# Designing a nanobody against an iron-only hydrogenase system regulator

Target, the iron-only hydrogenase system regulator from Bacillota (possibly one domain): MAQGIFVVGILVDDRANHGPEVQSVLTRFGSTILSRNGIPDPTRSRGIITVTMQSEREDSEKLAAELQGIEGVRARVIHLGDALN

Starting nanobody, numbered sequentially: QVQLVESGGGSVQAGGSLRLSCAASGSTSSIRYMAWFRQAPGKGREGVAVIFKSGAHYDAVKGRFTISQDNAKNTLYLQMNSLKPEDTAMYYCAAVKEGDVFPPDLDESEFDYWGQGTQVTVSS

This is the structural model for those sequences.
Amino acid sequence: MAQGIFVVGILVDDRANHGPEVQSVLTRFGSTILSRNGIPDPTRSRGIITVTMQSEREDSEKLAAELQGIEGVRARVIHLGDALN
Amino acid sequence: QVQLVESGGGSVQAGGSLRLSCAASGSTSSIRYMAWFRQAPGKGREGVAVIFKSGAHYDAVKGRFTISQDNAKNTLYLQMNSLKPEDTAMYYCAAVKEGDVFPPDLDESEFDYWGQGTQVTVSS
């Protein structure tokens, strides 16, 4: 099982309406998440979330697919390298 | 070089079903993401669904279309149910290799390999 370090960038349009579903997805992947950070975009009522994961590539792909399935949400993943340990 | 060939298009009455296939050949071992796009007359090419080699997928046409794949045969499918006249379009298969930034968005600029397309016509 090859694990990697992934950074997930998430844009959430209409944060009040779509934010709870995004948080639900992130919670289900919580065992793979090393950190998360959120920054509001007050001019557009949206959220910007950055998540760092240690997981198999397939887990990061599954997370991104579930996020992309939410209206108003875009997610992209960057594979940074091999896992820390 | 990757070659993509679609099949299964045709004419059907509203409410009907069609199943599209896309056979991939050539240097397919590094292909990680495949997708269906469609282009209606006078419109731009729009994404329908993306499937990952791992089996994960996401789509824009909620509830009526199902993307799937057979990795052993390098074949992509689109099951289209409850078809409507607005689904009339040229349907394209697309693919892109594994990369460090993923998944591809449902944006045609994210995909490198394209089929010739198969026409789907839905009459009312």

All structures and binding changes here are computed predictions, not measurements.

## 1. p.Phe102Tyr

Q: The binder's Phe102, in CDR3, rests against target Phe6, Arg57, Ser60, Glu61 and Val77, pairing backbones with Val77. What does adding a hydroxyl do?

A: The modelled interface deteriorates, and the starting design remains the template. Tyrosine hydrogen-bonds to target Ser60, but binder Tyr33 loses Arg57 and Glu61, which may outweigh the new bond.

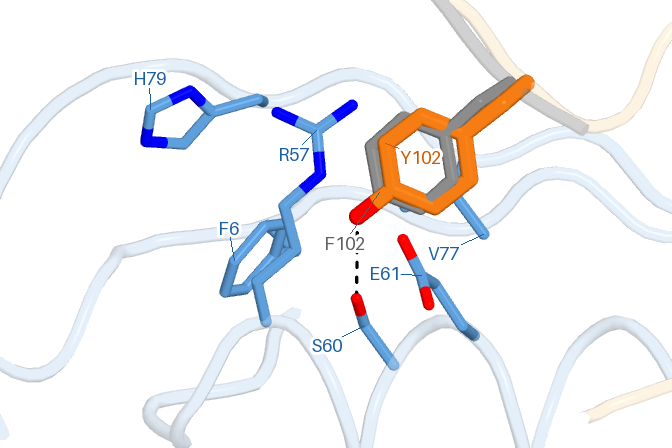
p.Phe102Tyr amid target Phe6, Arg57, Ser60, Glu61, Val77 and His79, with the old side chain gray, the new orange and the target blue. Each close-up shows one of several predicted models, with close polar atoms joined by dashes; the description keeps to bonds found in a majority of the models.

## 2. p.Arg32His/p.Pro103Ser

Q: Arg32 in CDR1 forms a salt bridge with target Glu61 but lies near the like-charged Arg57. Pro103 in CDR3 touches target Ala64 and bonds to Arg76 through its backbone. What if both change?

A: The predicted gain is large, and this becomes the template. His32 lies against Arg57 and hydrogen-bonds to Glu61, while Ser103 bonds to the Ala75 backbone and touches Arg76. Binder Ala56 and Tyr58 gain contacts as Tyr33 loses its own. Less repulsion and the serine's bond could both help, but neither substitution is tested alone.

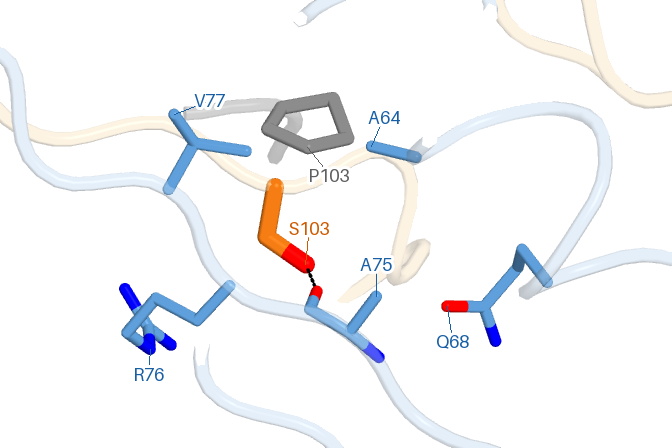
p.Pro103Ser near target Ala64, Gln68, Ala75, Arg76 and Val77.

## 3. p.Glu98Trp

Q: Glu98 in CDR3 makes a salt bridge with target Arg57. Can tryptophan stand in?

A: It is predicted to be tolerated, with no clear gain, so the template stays. The ring lies against Arg57 and binder Asp105 pairs with target Arg76, perhaps offsetting the lost bridge.

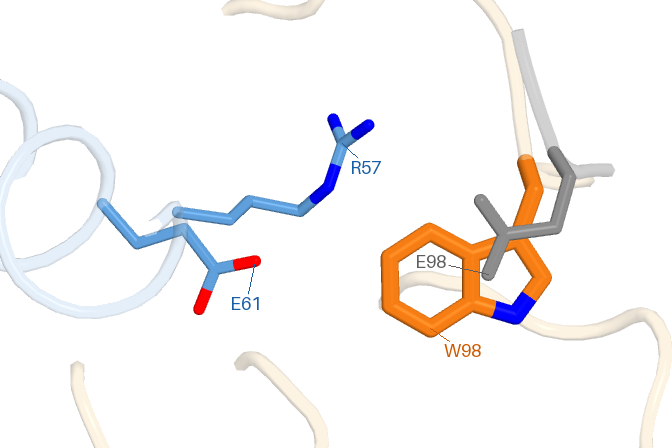
p.Glu98Trp beside target Arg57 and Glu61.

## 4. p.Phe52Tyr

Q: Phe52 in CDR2 leans on target Glu61. How does tyrosine fare?

A: It gives a poorer predicted binder and is dropped. The hydroxyl finds no partner on the target, and binder Pro104 trades Ala65 for contacts with Gln68 and Ala75, suggesting that CDR3 shifts.

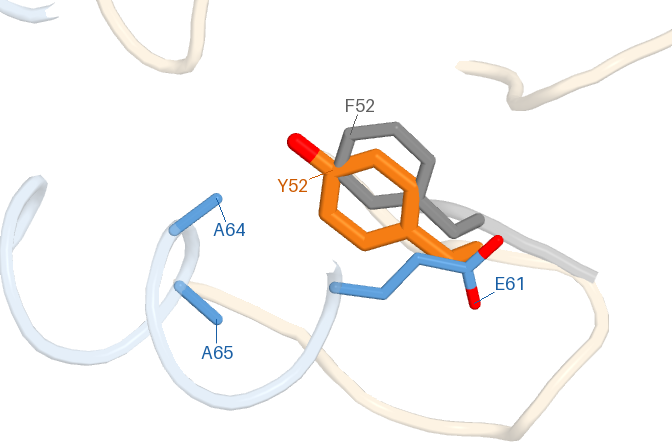
p.Phe52Tyr near target Glu61, Ala64 and Ala65.

## 5. p.Phe102His

Q: Binder Phe102 now touches target Glu61 and Val77, still pairing backbones with the latter. What about a smaller, more polar ring?

A: The predicted loss is large, and Phe102 stays. No reliable bound arrangement emerges, so the idea that this site needs a larger, more hydrophobic ring is only an inference.

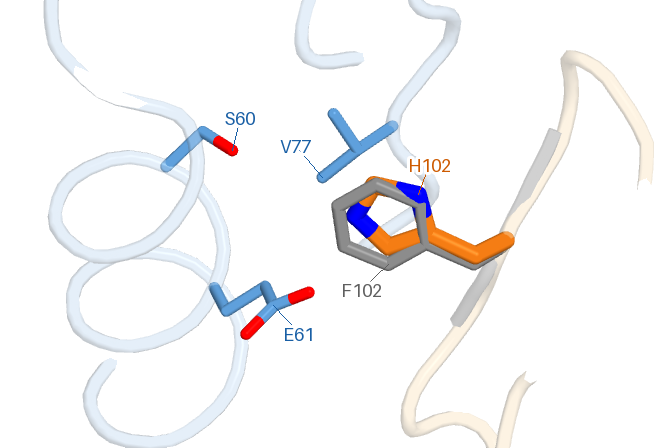
p.Phe102His with target Ser60, Glu61 and Val77.

## 6. p.Phe102Tyr

Q: With His32 and Ser103 in the binder, and Phe102 against target Glu61 and Val77, what does tyrosine do?

A: The modelled interface improves, making this the template. Tyr102 hydrogen-bonds to Ser60 and keeps its hold on Val77, while binder Asp100 settles against His79. Design 1 also made the Ser60 bond, but here the Tyr33 contacts are already gone, which may explain the reversal.

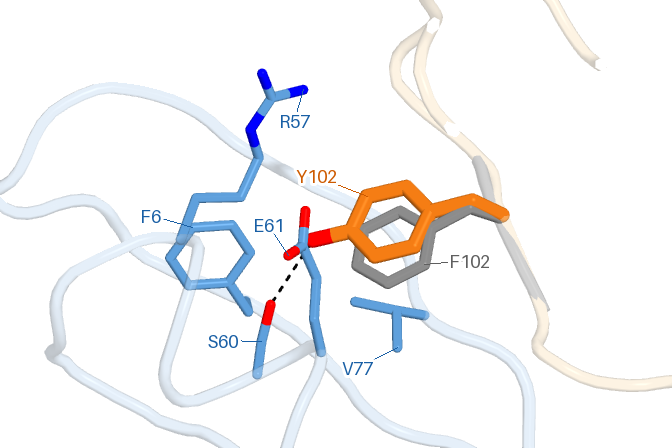
p.Phe102Tyr among target Phe6, Arg57, Ser60, Glu61 and Val77.

## 7. p.Val101Glu

Q: Val101 in CDR3 sits against target Arg76 and Ile78. What does a negative charge bring?

A: Predicted binding is essentially unchanged, and valine stays. Glutamate forms a salt bridge with Arg76 but leaves Ile78, apparently an even trade.

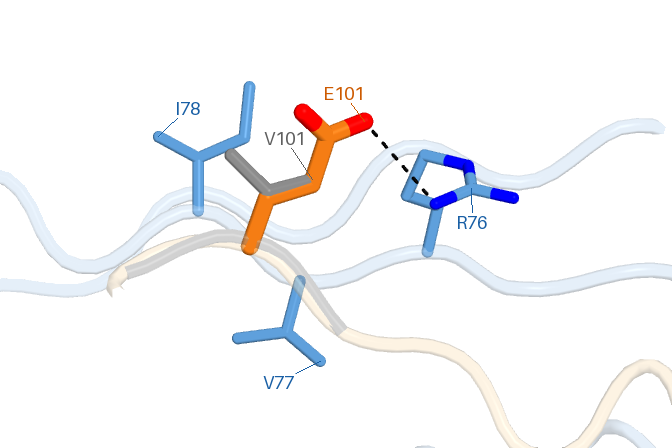
p.Val101Glu beside target Arg76, Val77 and Ile78.

## 8. p.Gly99Ser/p.Val101Glu

Q: In CDR3, Gly99 only grazes target Arg57, while Val101 touches Arg76 and Ile78. What happens when both are replaced?

A: The pair is predicted to be damaging and is discarded. Glu101 again pairs with Arg76, Ser99 makes no lasting contact, and binder Asp100 loosens its hold on His79. Since Glu101 alone is neutral, suspicion falls on the serine.

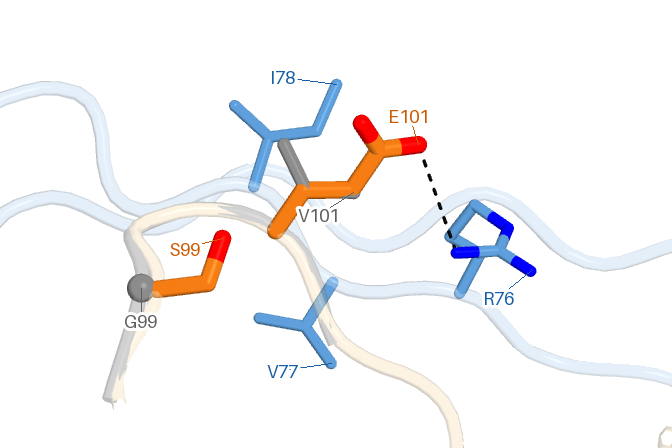
p.Val101Glu and p.Gly99Ser, with target Arg76, Val77 and Ile78.

## 9. p.Val101Glu/p.Asp105Asn

Q: Val101 contacts target Arg76 and Ile78, and Asp105 forms a salt bridge with target Arg74. What if the negative charge moves along CDR3 from 105 to 101?

A: The result is a predicted loss, so the template stands. Glu101 pairs with Arg76 and keeps Ile78, but Asn105 merely brushes Gln68 and Arg74. Losing the Arg74 bridge is the likelier cause.

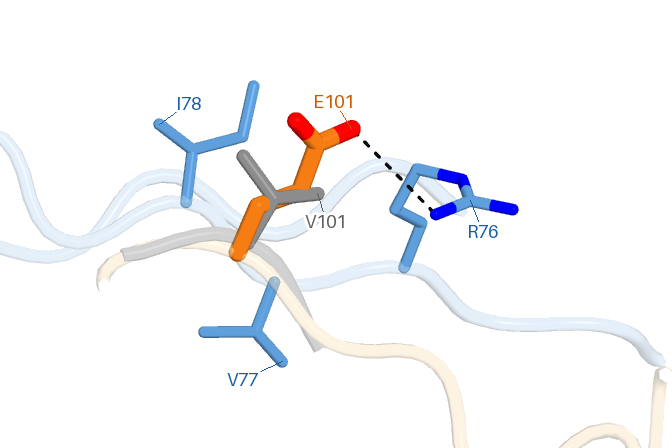
p.Val101Glu against target Arg76, Val77 and Ile78.

## 10. p.Gly99Ser

Q: Binder Gly99 hardly reaches target Arg57. How does serine do by itself?

A: The modelled interface deteriorates, and glycine is kept. The contacts are unchanged and offer no explanation. The loop may need a backbone shape that glycine adopts more easily.

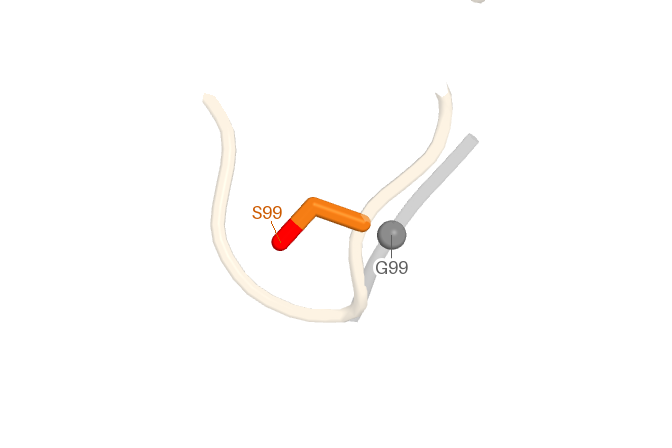
p.Gly99Ser, with no target residue near enough to draw.

## 11. p.Asp100Met

Q: Asp100 in CDR3 lies against target His79, hydrogen-bonding to it and also pairing with its backbone. Does methionine suit this spot?

A: This design is a poorer predicted binder and is set aside. Only the backbone pairing survives, suggesting that the short, polar aspartate complements the histidine better.

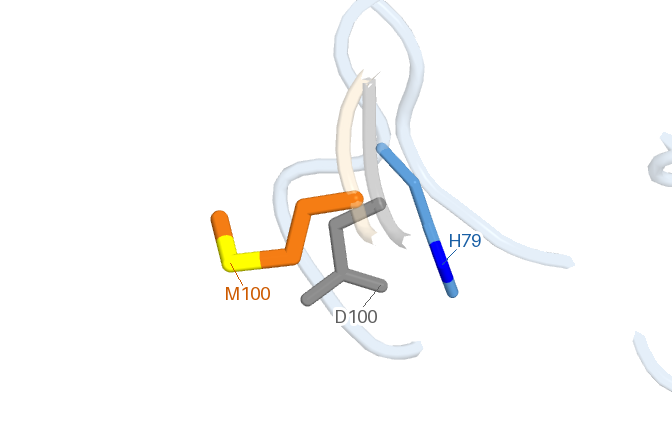
p.Asp100Met next to target His79.

## 12. p.Ser103Tyr

Q: Binder Ser103 bonds to the backbone of target Ala75 and touches Arg76. What happens with a hydroxyl on a much larger side chain?

A: It is predicted to be highly damaging, and serine stays. The Ala75 bond disappears, and binder Asp100 and Val101 lose contacts with His79 and Arg76. The bulky ring probably disturbs the loop's fit along the target strand.

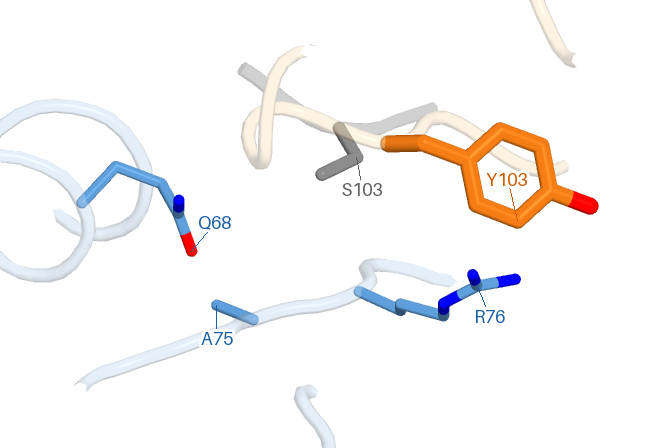
p.Ser103Tyr near target Gln68, Ala75 and Arg76.

## 13. p.Pro104Ile

Q: Pro104 in CDR3 nestles against Ala64, Ala65 and Gln68 on the target helix. Can isoleucine do the same job?

A: The modelled interface deteriorates sharply, so proline remains. Isoleucine touches the same residues, yet binder Asp100 loses contacts with His79. Proline's rigidity may hold the wider loop in shape.

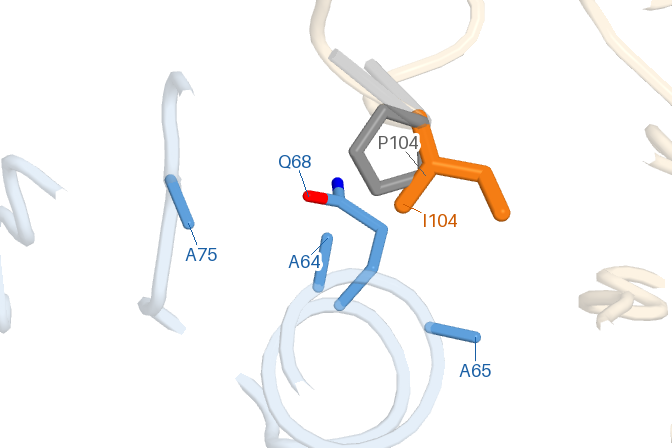
p.Pro104Ile with target Ala64, Ala65, Gln68 and Ala75.

## 14. p.Tyr102Asn

Q: Binder Tyr102 hydrogen-bonds to target Ser60 and holds Val77 through side chain and backbone. How does a small amide compare?

A: A large predicted loss leaves the template unchanged. As with histidine, no dependable bound structure is found, again suggesting that this site needs a large aromatic ring.

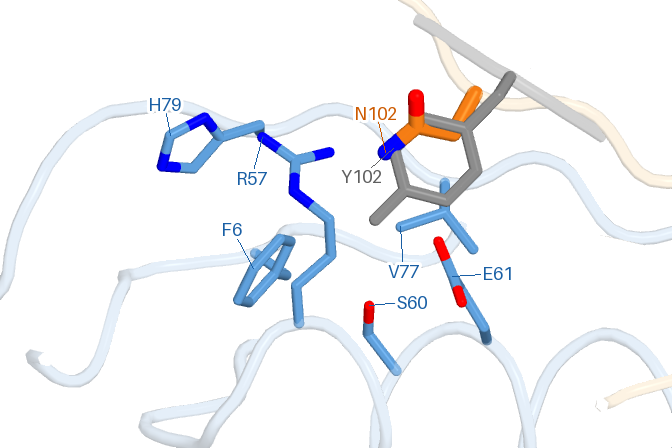
p.Tyr102Asn amid target Phe6, Arg57, Ser60, Glu61, Val77 and His79.

## 15. p.His32Tyr/p.Pro104Leu

Q: Binder His32 hydrogen-bonds to target Glu61, and Pro104 meets Ala64, Ala65 and Gln68. What do larger residues at both positions do?

A: They give a far poorer predicted binder and are not kept. Tyr32 bonds to Arg57 and Glu61, and Leu104 keeps proline's partners, but binder Asp100 and Ser103 lose hydrogen bonds to His79 and Ala75. Design 13 makes the missing proline a suspect, though the two effects cannot be separated.

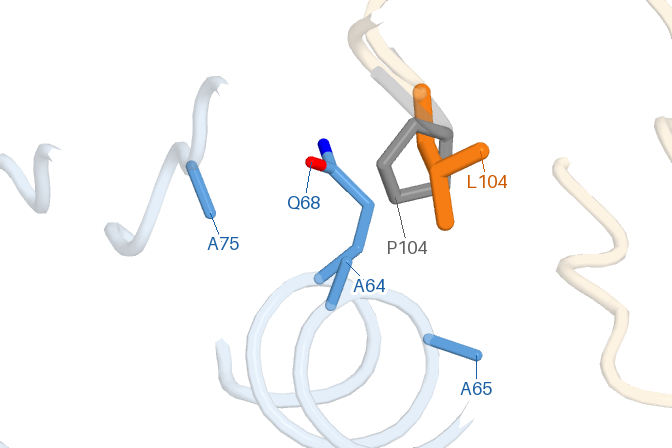
p.Pro104Leu near target Ala64, Ala65, Gln68 and Ala75.

## 16. p.Ser54Asn

Q: Ser54 in CDR2 touches target Glu58 and hydrogen-bonds to Glu61. What does asparagine change?

A: The predicted loss is large, and serine is retained. Asn54 keeps those contacts and adds a bond to the Glu58 backbone, while binder Ala56 leaves Glu61. Crowding is possible, but the contacts hardly explain so large a drop.

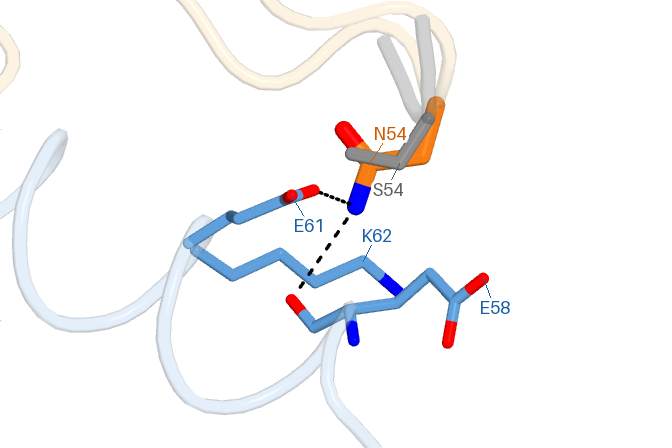
p.Ser54Asn beside target Glu58, Glu61 and Lys62.

## 17. p.Val101Pro

Q: Binder Val101 lies against target Arg76 and Ile78. What is the effect of proline here?

A: The modelled interface deteriorates greatly, and valine stays. Proline only skims the target, and binder Asp100 loses its backbone pairing with His79, though another bond to that backbone appears. The constrained residue probably distorts this strand-like stretch.

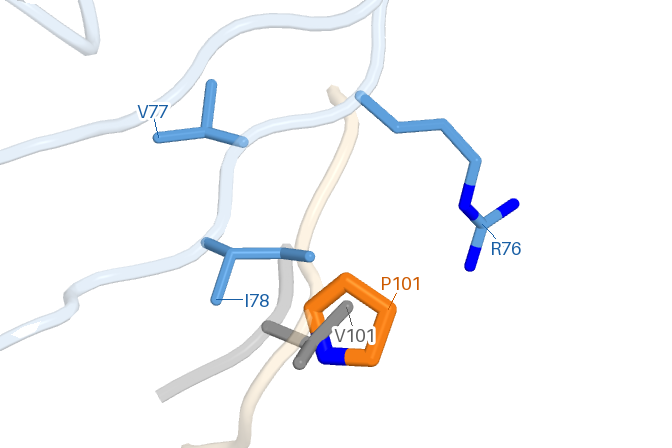
p.Val101Pro with target Arg76, Val77 and Ile78.

## 18. p.Phe52Tyr

Q: Binder Phe52 still rests on target Glu61. With Tyr102 present, how does tyrosine fare here?

A: It is predicted to be strongly damaging and is dropped. Again the hydroxyl makes no bond to the target and binder Pro104 trades Ala65 for Gln68 and Ala75. Binder Asp100 also loses contacts with His79, consistent with a displaced CDR3.

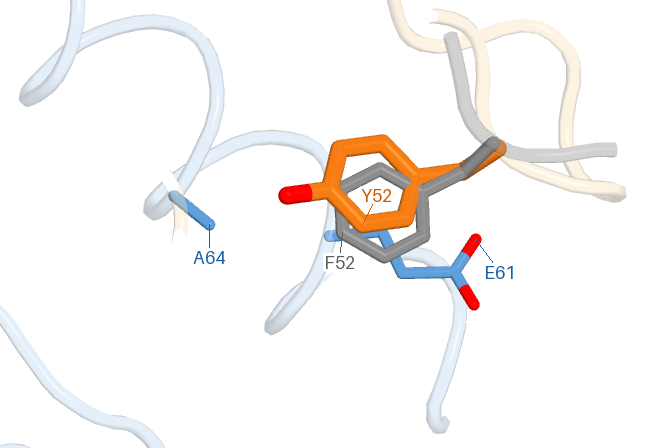
p.Phe52Tyr near target Glu61 and Ala64.

## What the predictions favor

Design 6, carrying p.Arg32His/p.Phe102Tyr/p.Pro103Ser, is the best overall. It is a far better predicted binder than the start, and its modelled interface is moderately confident.

Final sequence: QVQLVESGGGSVQAGGSLRLSCAASGSTSSIHYMAWFRQAPGKGREGVAVIFKSGAHYDAVKGRFTISQDNAKNTLYLQMNSLKPEDTAMYYCAAVKEGDVYSPDLDESEFDYWGQGTQVTVSS

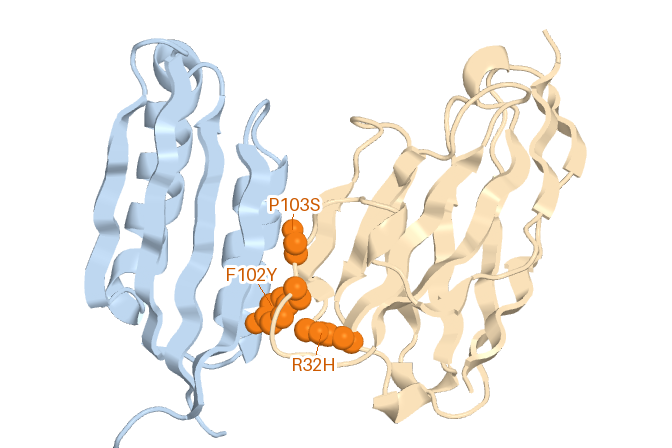
The final complex, with the target pale blue, the binder pale orange and the side chains that differ from the start as orange spheres.

The predictions favor a CDR3 that follows the target strand from Arg74 to His79. Binder position 102 needs a large aromatic ring against Val77, with tyrosine preferred once His32 and Ser103 are present. Around it, the models favor Asp100 for His79, a small Ser103 for the Ala75 backbone, and Asp105 for Arg74, while Glu110 pairs with Arg76. Gly99 and Pro104 appear to shape the loop. Position 98 accepts glutamate or tryptophan, and 101 accepts valine or glutamate.

On the target helix, Glu61 is the hub, met by binder His32, Phe52, a compact Ser54 and Ala56. The predictions argue against tyrosine at 52, smaller polar residues at 102, bulk at 54 or 103, proline at 101, and replacing Gly99 or Pro104. An added contact seems worth little if it unsettles the loop's fit along the strand.